# Nanobody mutants against ribosomal protein eS17

The target is small ribosomal subunit protein eS17 from the DPANN group.

Target sequence: MGRIKTDMVKRVSIQLVETHPEKFSRNFERNKEALKGLAEVRSKKLRNVIAGYSVRLKRQSEEGTKSRRKKL

Starting nanobody, numbered sequentially rather than by an antibody scheme: QVQLQESGGGLVQPGGSLRLSCAASGDRSSNILMGWYRQSPGKQRELVATIYDVEIITHVYSVKGRFTISRENAKNAWYLQMNSLKPEDTGVYYCHAYDSGGRESWGQGTQVTVSS

Modelled complex:
Amino acid sequence: MGRIKTDMVKRVSIQLVETHPEKFSRNFERNKEALKGLAEVRSKKLRNVIAGYSVRLKRQSEEGTKSRRKKL
Amino acid sequence: QVQLQESGGGLVQPGGSLRLSCAASGDRSSNILMGWYRQSPGKQRELVATIYDVEIITHVYSVKGRFTISRENAKNAWYLQMNSLKPEDTGVYYCHAYDSGGRESWGQGTQVTVSS
């Protein structure tokens, strides 16, 4: 996967998690299921990358570095 | 930097349809993450749908199945087909682009009003 394509996939993942924080968790399989309702992704590899990055985003949020950033 | 112009907004009855267009000009890039956002008065601008190339399309839950985002490669244009419109879809719709350099661009917005 090229660097530019990877960057755009990360941006999509951030948008999805920020828009639907309640639909994503630290669980990869649950996040894959949540994606079925929110996104059409042409390849399973890209869908898995998005789901995997969403796990990382939720894990980072729980580490406290993002907990000071209240979104309201 | 890409410049964006929306069109296609208007007044429509509940259950009706509109098609919004977003035309890009200026510093054109083939690698653009495009999105449609909407904003009602007094509320925060919210994401509606995004598209990256033909690989990834997203929709927020409230518009899934009713709205379709698409891209016209040859003209650097994007569309939002809005069907089964509801009063809660009322707002100003903006197109937004992340270009290959990581820069953001916004259109000036087009009003969509859904009322009986």

All structures and effects described here are predictions, and none rests on a binding measurement.

## L33K+Y52F+S100R

L33K+Y52F+S100R greatly reduces predicted binding, so the starting design remains the baseline. In it, CDR1 residue L33 rests against target R11 and V12, CDR2 residue Y52 against target K5 and M8, and CDR3 residue S100 grazes target M8. The mutant has no reliable pose. Added positive charge may suit this basic helix poorly, but the mutations cannot be judged separately.

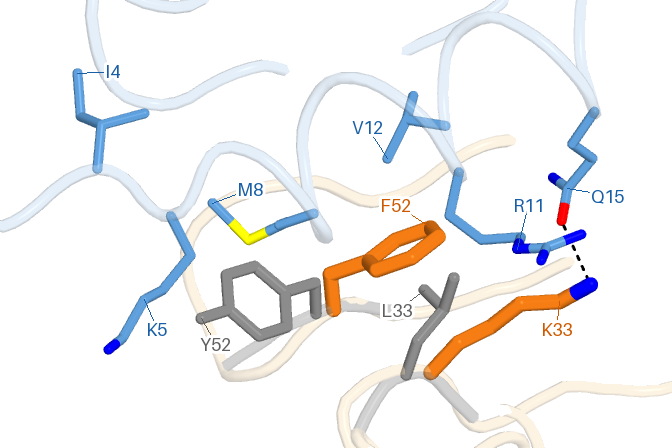
Y52F and L33K near target K5, M8, R11 and V12, with old side chains gray, new ones orange and target residues blue. The close-ups each come from a single predicted structure, whose polar contacts are dashed; the text goes by what most predictions agree on, which may be fewer bonds.

## Y52H+I57A

Y52H+I57A comes out far behind in the prediction and is dropped. Both sites are in CDR2: Y52 lies against target K5 and M8, and I57 forms a backbone hydrogen bond with target E40. Histidine offers a smaller ring, and alanine favors an extended strand less than isoleucine does. Either could matter, but the mutant cannot be placed with confidence.

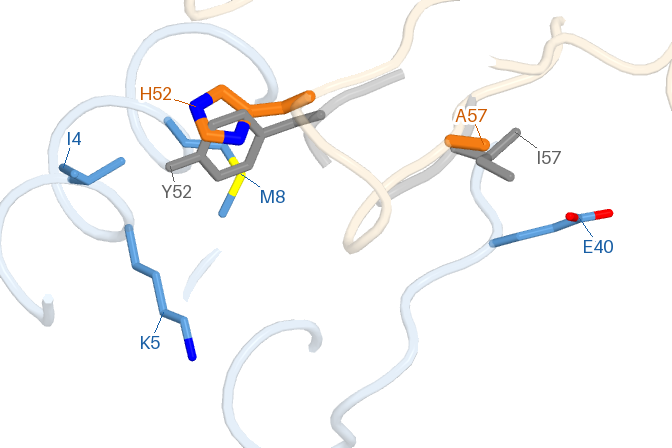
Y52H and I57A with target I4, K5, M8 and E40.

## D53S

Predicted affinity increases with D53S, which becomes the baseline. This CDR2 aspartate has no stable target contact, while serine just brushes target I4. Binder Y52 shifts its packing from target K5 to I4, and binder I56 loses target V12. These changes do not clearly explain the gain; a small, neutral residue may simply suit the loop.

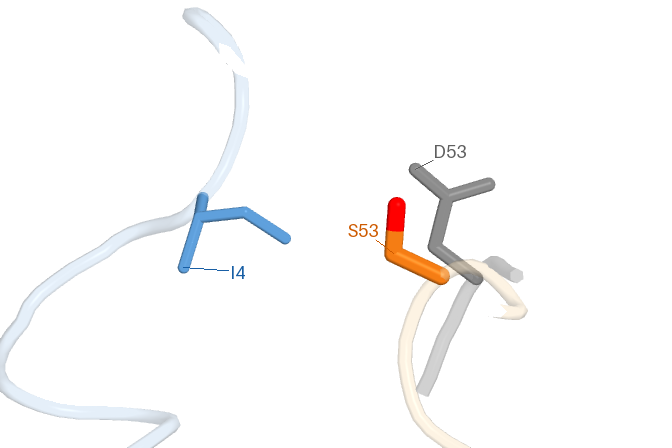
D53S beside target I4.

## E55G

E55G is predicted to destabilize the complex severely and is not kept. In CDR2, E55 lies against target I4, R42 and L46 and pairs its backbone with that of R42. Glycine only skims target E40, and contacts rearrange elsewhere. Removing the side chain probably costs packing while making the paired backbone more flexible.

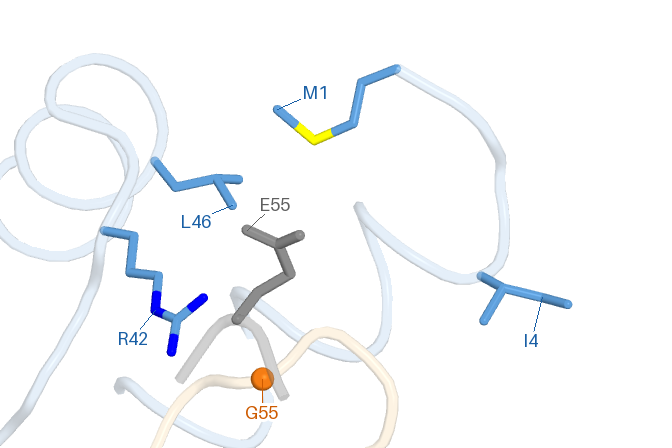
E55G with target I4, R42 and L46.

## L33G+T58G

With L33G+T58G, predicted binding is sharply reduced, and the baseline stands. Binder L33 covers target R11 and V12, while T58 in CDR2 sits against target L16 and A39. No dependable pose emerges for the mutant. Glycines would strip packing from both patches and could loosen both loops.

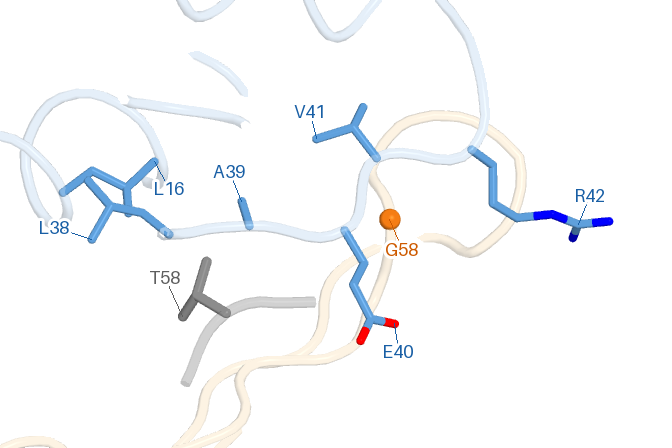
T58G, laid onto the earlier design's pose, near target L16, L38 and A39.

## Y52F+I57T+S100T

Y52F+I57T+S100T falls far behind in the prediction and is discarded. In the baseline, binder Y52 contacts target I4 and M8 and hydrogen bonds to the K5 backbone. Binder I57 pairs with the backbone of target E40, and binder S100 touches target M8. Phenylalanine lacks the tyrosine hydroxyl, which may matter in this arrangement, but without a trustworthy pose the cause stays open.

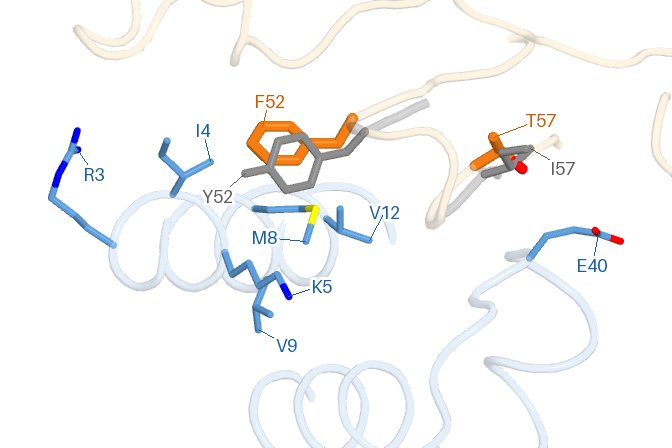
Y52F and I57T with target I4, K5, M8 and E40.

## I56L+Y98F

I56L+Y98F is predicted to weaken binding, so neither mutation is retained. At CDR2 position 56, leucine keeps the contacts with target V41 and I50 and adds V12 and L46. In CDR3, F98 still lies against target M8 and R11 but loses the tyrosine's hydrogen bond to R11. That loss may outweigh the added packing, or leucine may fit less comfortably.

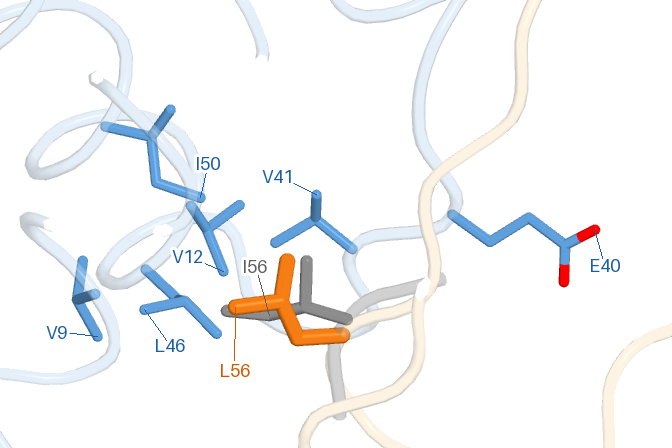
I56L among target V12, V41, L46 and I50.

## N31S+I32Q+Y52R

Predicted affinity decreases steeply with N31S+I32Q+Y52R, which is set aside. In the baseline's CDR1, N31 hydrogen bonds to the backbone of target R3 and touches K5, while I32 grazes target M8. The mutant yields no credible pose. Replacing the binder's Y52 ring beside target I4 and M8 with a positive charge is a plausible cause, though it is not isolated.

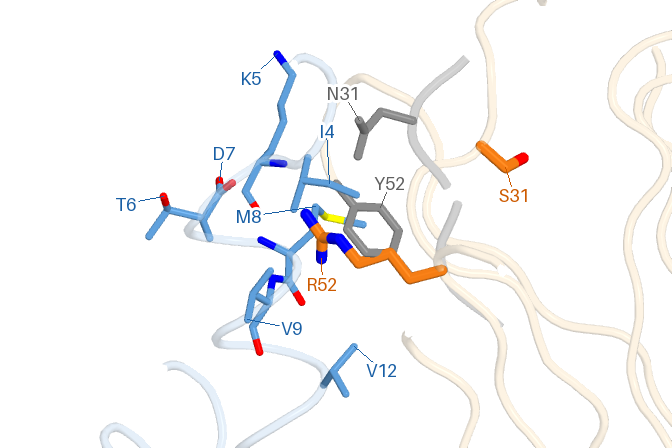
Y52R and N31S, laid onto the earlier design's pose, near target I4, K5 and M8.

## L33E

L33E is predicted to weaken binding greatly, and the D53S design stays the baseline. Glutamate trades leucine's packing against target R11 and V12 for a salt bridge with R11. Binder Y52 moves from target I4 to V12 and Q15, binder T50 replaces Y37 in hydrogen bonding to target Q15, and binder N31 loses target K5. In this background, the salt bridge apparently fails to repay what is lost.

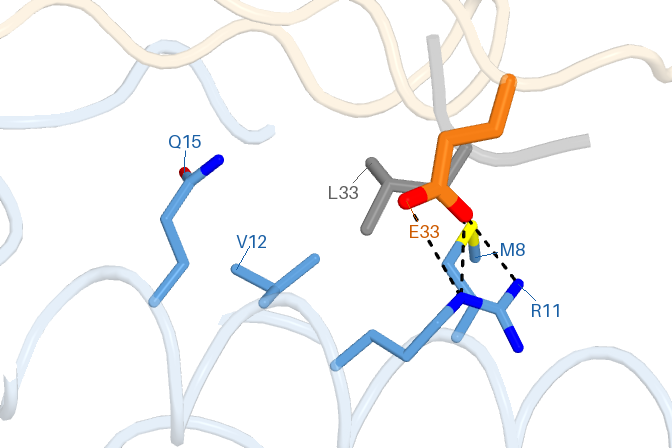
L33E with target M8, R11, V12 and Q15.

## L33E+V54E+I57T

L33E+V54E+I57T comes out ahead in the prediction and becomes the baseline. Binder E33 both forms a salt bridge with target R11 and lies along it, joined there by binder I32 and Y52. Binder T50 again takes over from Y37 at target Q15.

In CDR2, position 54 still only brushes target R42, and position 57 keeps its backbone bond with target E40. Since L33E alone does poorly, V54E, I57T or both must make the difference, although their own contacts do not show how. Extra negative charge may complement the basic target, and threonine may preserve the strand while exposing less hydrophobic surface.

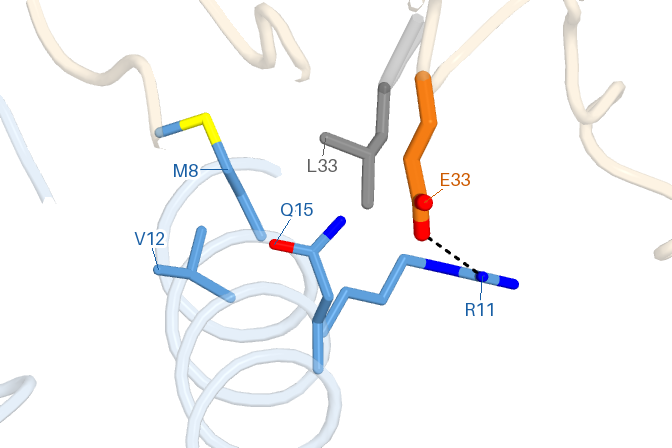
L33E beside target M8, R11, V12 and Q15.

## E54F+E55W

Predicted binding is reduced by E54F+E55W, and both glutamates stay. Binder F54 gains packing and a backbone hydrogen bond with target R42. Binder W55 keeps the backbone pairing with target R42 and reaches S43, but gives up the K5 salt bridge and L46 contact. Aromatic bulk seems a poor substitute for acidic side chains here.

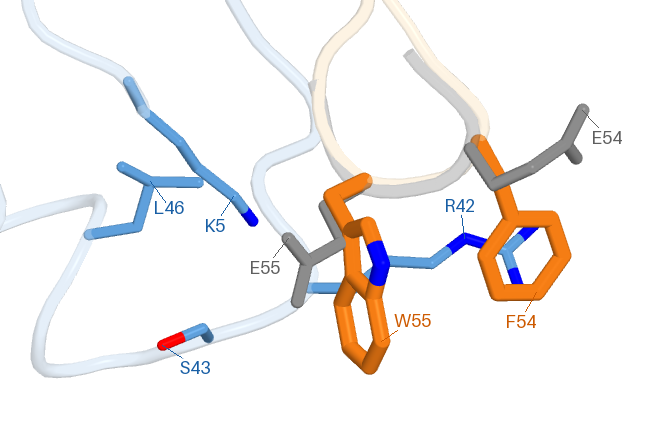
E55W and E54F with target K5, R42, S43 and L46.

## E54Y+T58L

E54Y+T58L is predicted to destabilize the complex substantially and is rejected. Binder position 54 remains at the fringe of target R42. Binder L58 still meets target L16 but cannot make threonine's hydrogen bond to Q15. Binder T50 also loses target Q15 as binder Y37 regains it, and binder H59 loses its bond to the target G37 backbone. Disruption of this polar network is a likely cost, and the lost charge at 54 may add to it.

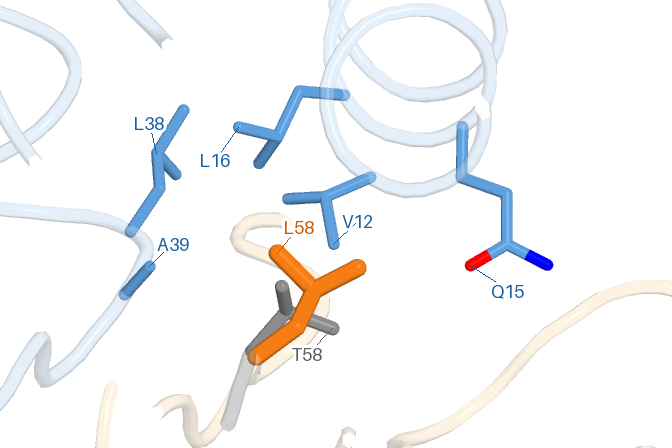
T58L with target V12, Q15, L16 and L38.

## S53N

S53N greatly decreases predicted affinity, so serine is kept. In this baseline S53 nestles against target M8, which asparagine hardly reaches. Binder Y52 also loses packing with target R11 and Q15, as binder H59 does with target G37. Asparagine resembles the original aspartate in shape, suggesting that this position favors a smaller side chain regardless of charge.

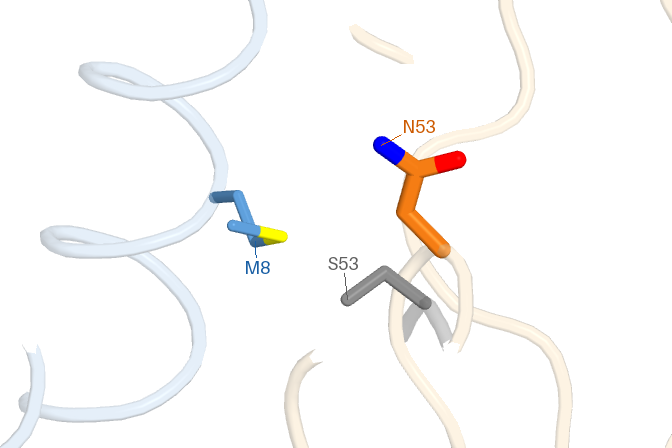
S53N beside target M8.

## Y52F+I56V

Y52F+I56V is predicted to strengthen binding and is carried forward as the baseline. Binder F52 keeps the ring against target M8, R11, V12 and Q15, without the hydrogen bond to Q15. Binder V56 meets target M8, V12, V41, L46 and I50, just as isoleucine does.

The contacts do not explain the gain, though slightly smaller hydrophobic side chains may settle better here. The earlier mutants containing Y52F have different accompanying mutations and start from a different ring environment, so its effect may depend on context.

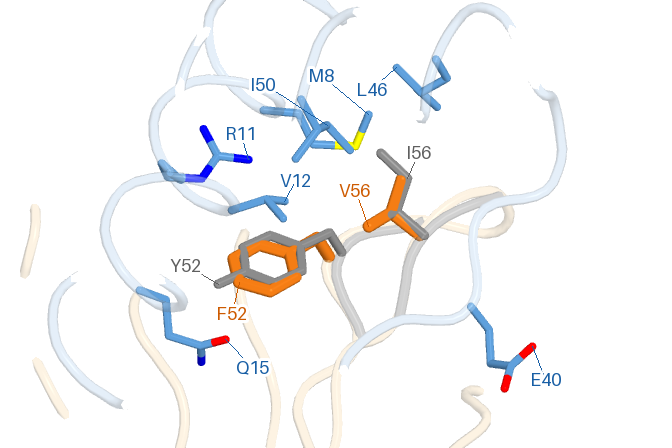
I56V and Y52F among target M8, R11, V12, Q15, L46 and I50.

## E55G+V56I+T58I

E55G+V56I+T58I comes out behind in the prediction and is not adopted. The binder takes a different pose. Its G55 loses glutamate's hold on target K5, R42 and L46, and its I56 leaves the hydrophobic patch for target S43. Binder position 58 moves from target Q15 and L16 to V41 and L46. Losing the polar anchors at 55 and 58 may let CDR2 slide.

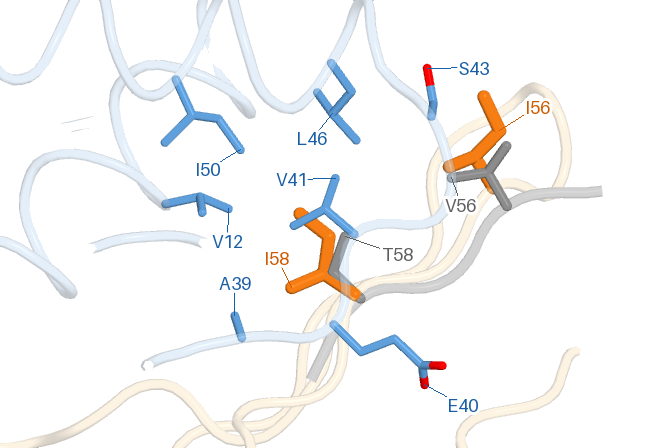
V56I and T58I near target V41, S43 and L46, with the old binder laid onto the new pose.

## F52H+S53N+E55I

F52H+S53N+E55I strongly reduces predicted binding, leaving the baseline in place. Binder H52 keeps target M8 and V12 but loses R11 and Q15, while position 53 stays marginal to M8. Binder I55 retains only the backbone bond with target R42, forfeiting the packing and the K5 salt bridge. Binder V56 also loses target I50. The smaller polar ring and missing acid may both contribute, and S53N is already unfavorable alone.

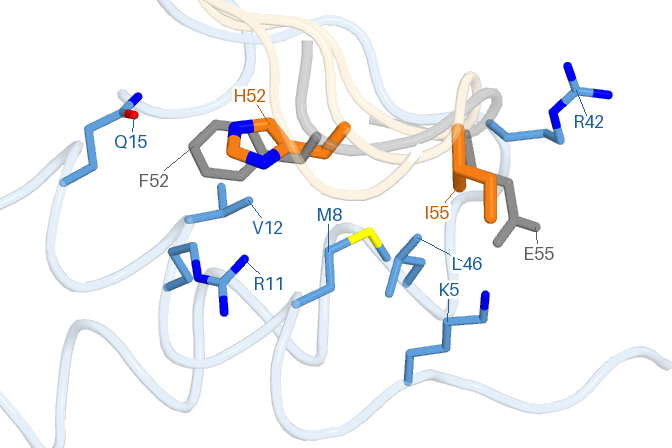
E55I and F52H with target K5, M8, R11, Q15 and R42.

## What the predictions favor against eS17

The best design carries L33E+Y52F+D53S+V54E+I56V+I57T. Its predicted binding is greatly improved over the start, and its interface is modelled with confidence.

Final sequence: QVQLQESGGGLVQPGGSLRLSCAASGDRSSNIEMGWYRQSPGKQRELVATIFSEEVTTHVYSVKGRFTISRENAKNAWYLQMNSLKPEDTGVYYCHAYDSGGRESWGQGTQVTVSS

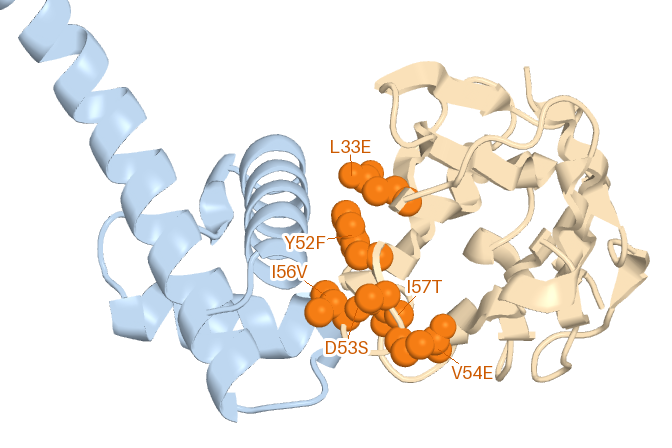
The whole final complex, with the target pale blue, the binder pale orange and side chains that differ from the start as orange spheres.

The predictions favor an interface carried by CDR2, with binder E55, T57 and H59 pairing backbone to backbone with target R42, E40 and L38. An aromatic ring at binder position 52 covers target M8, R11, V12 and Q15. A compact hydrophobic residue at 56 fills the patch around target V12, V41, L46 and I50, and serine is preferred at 53.

Around this core, the favored side chains are acidic or polar. Binder E55 forms a salt bridge with target K5, and binder T50 and T58 hydrogen bond to target Q15. Binder E33 engages target R11, but is favored only in the company of V54E+I57T.

The clearest things to avoid are glycine at 55, asparagine at 53 and L33E alone. From combined mutations only, the predictions also disfavor positive charge facing the target's basic helix, histidine at 52, bulky hydrophobic residues at 55, and replacing T58 with glycine, leucine or isoleucine.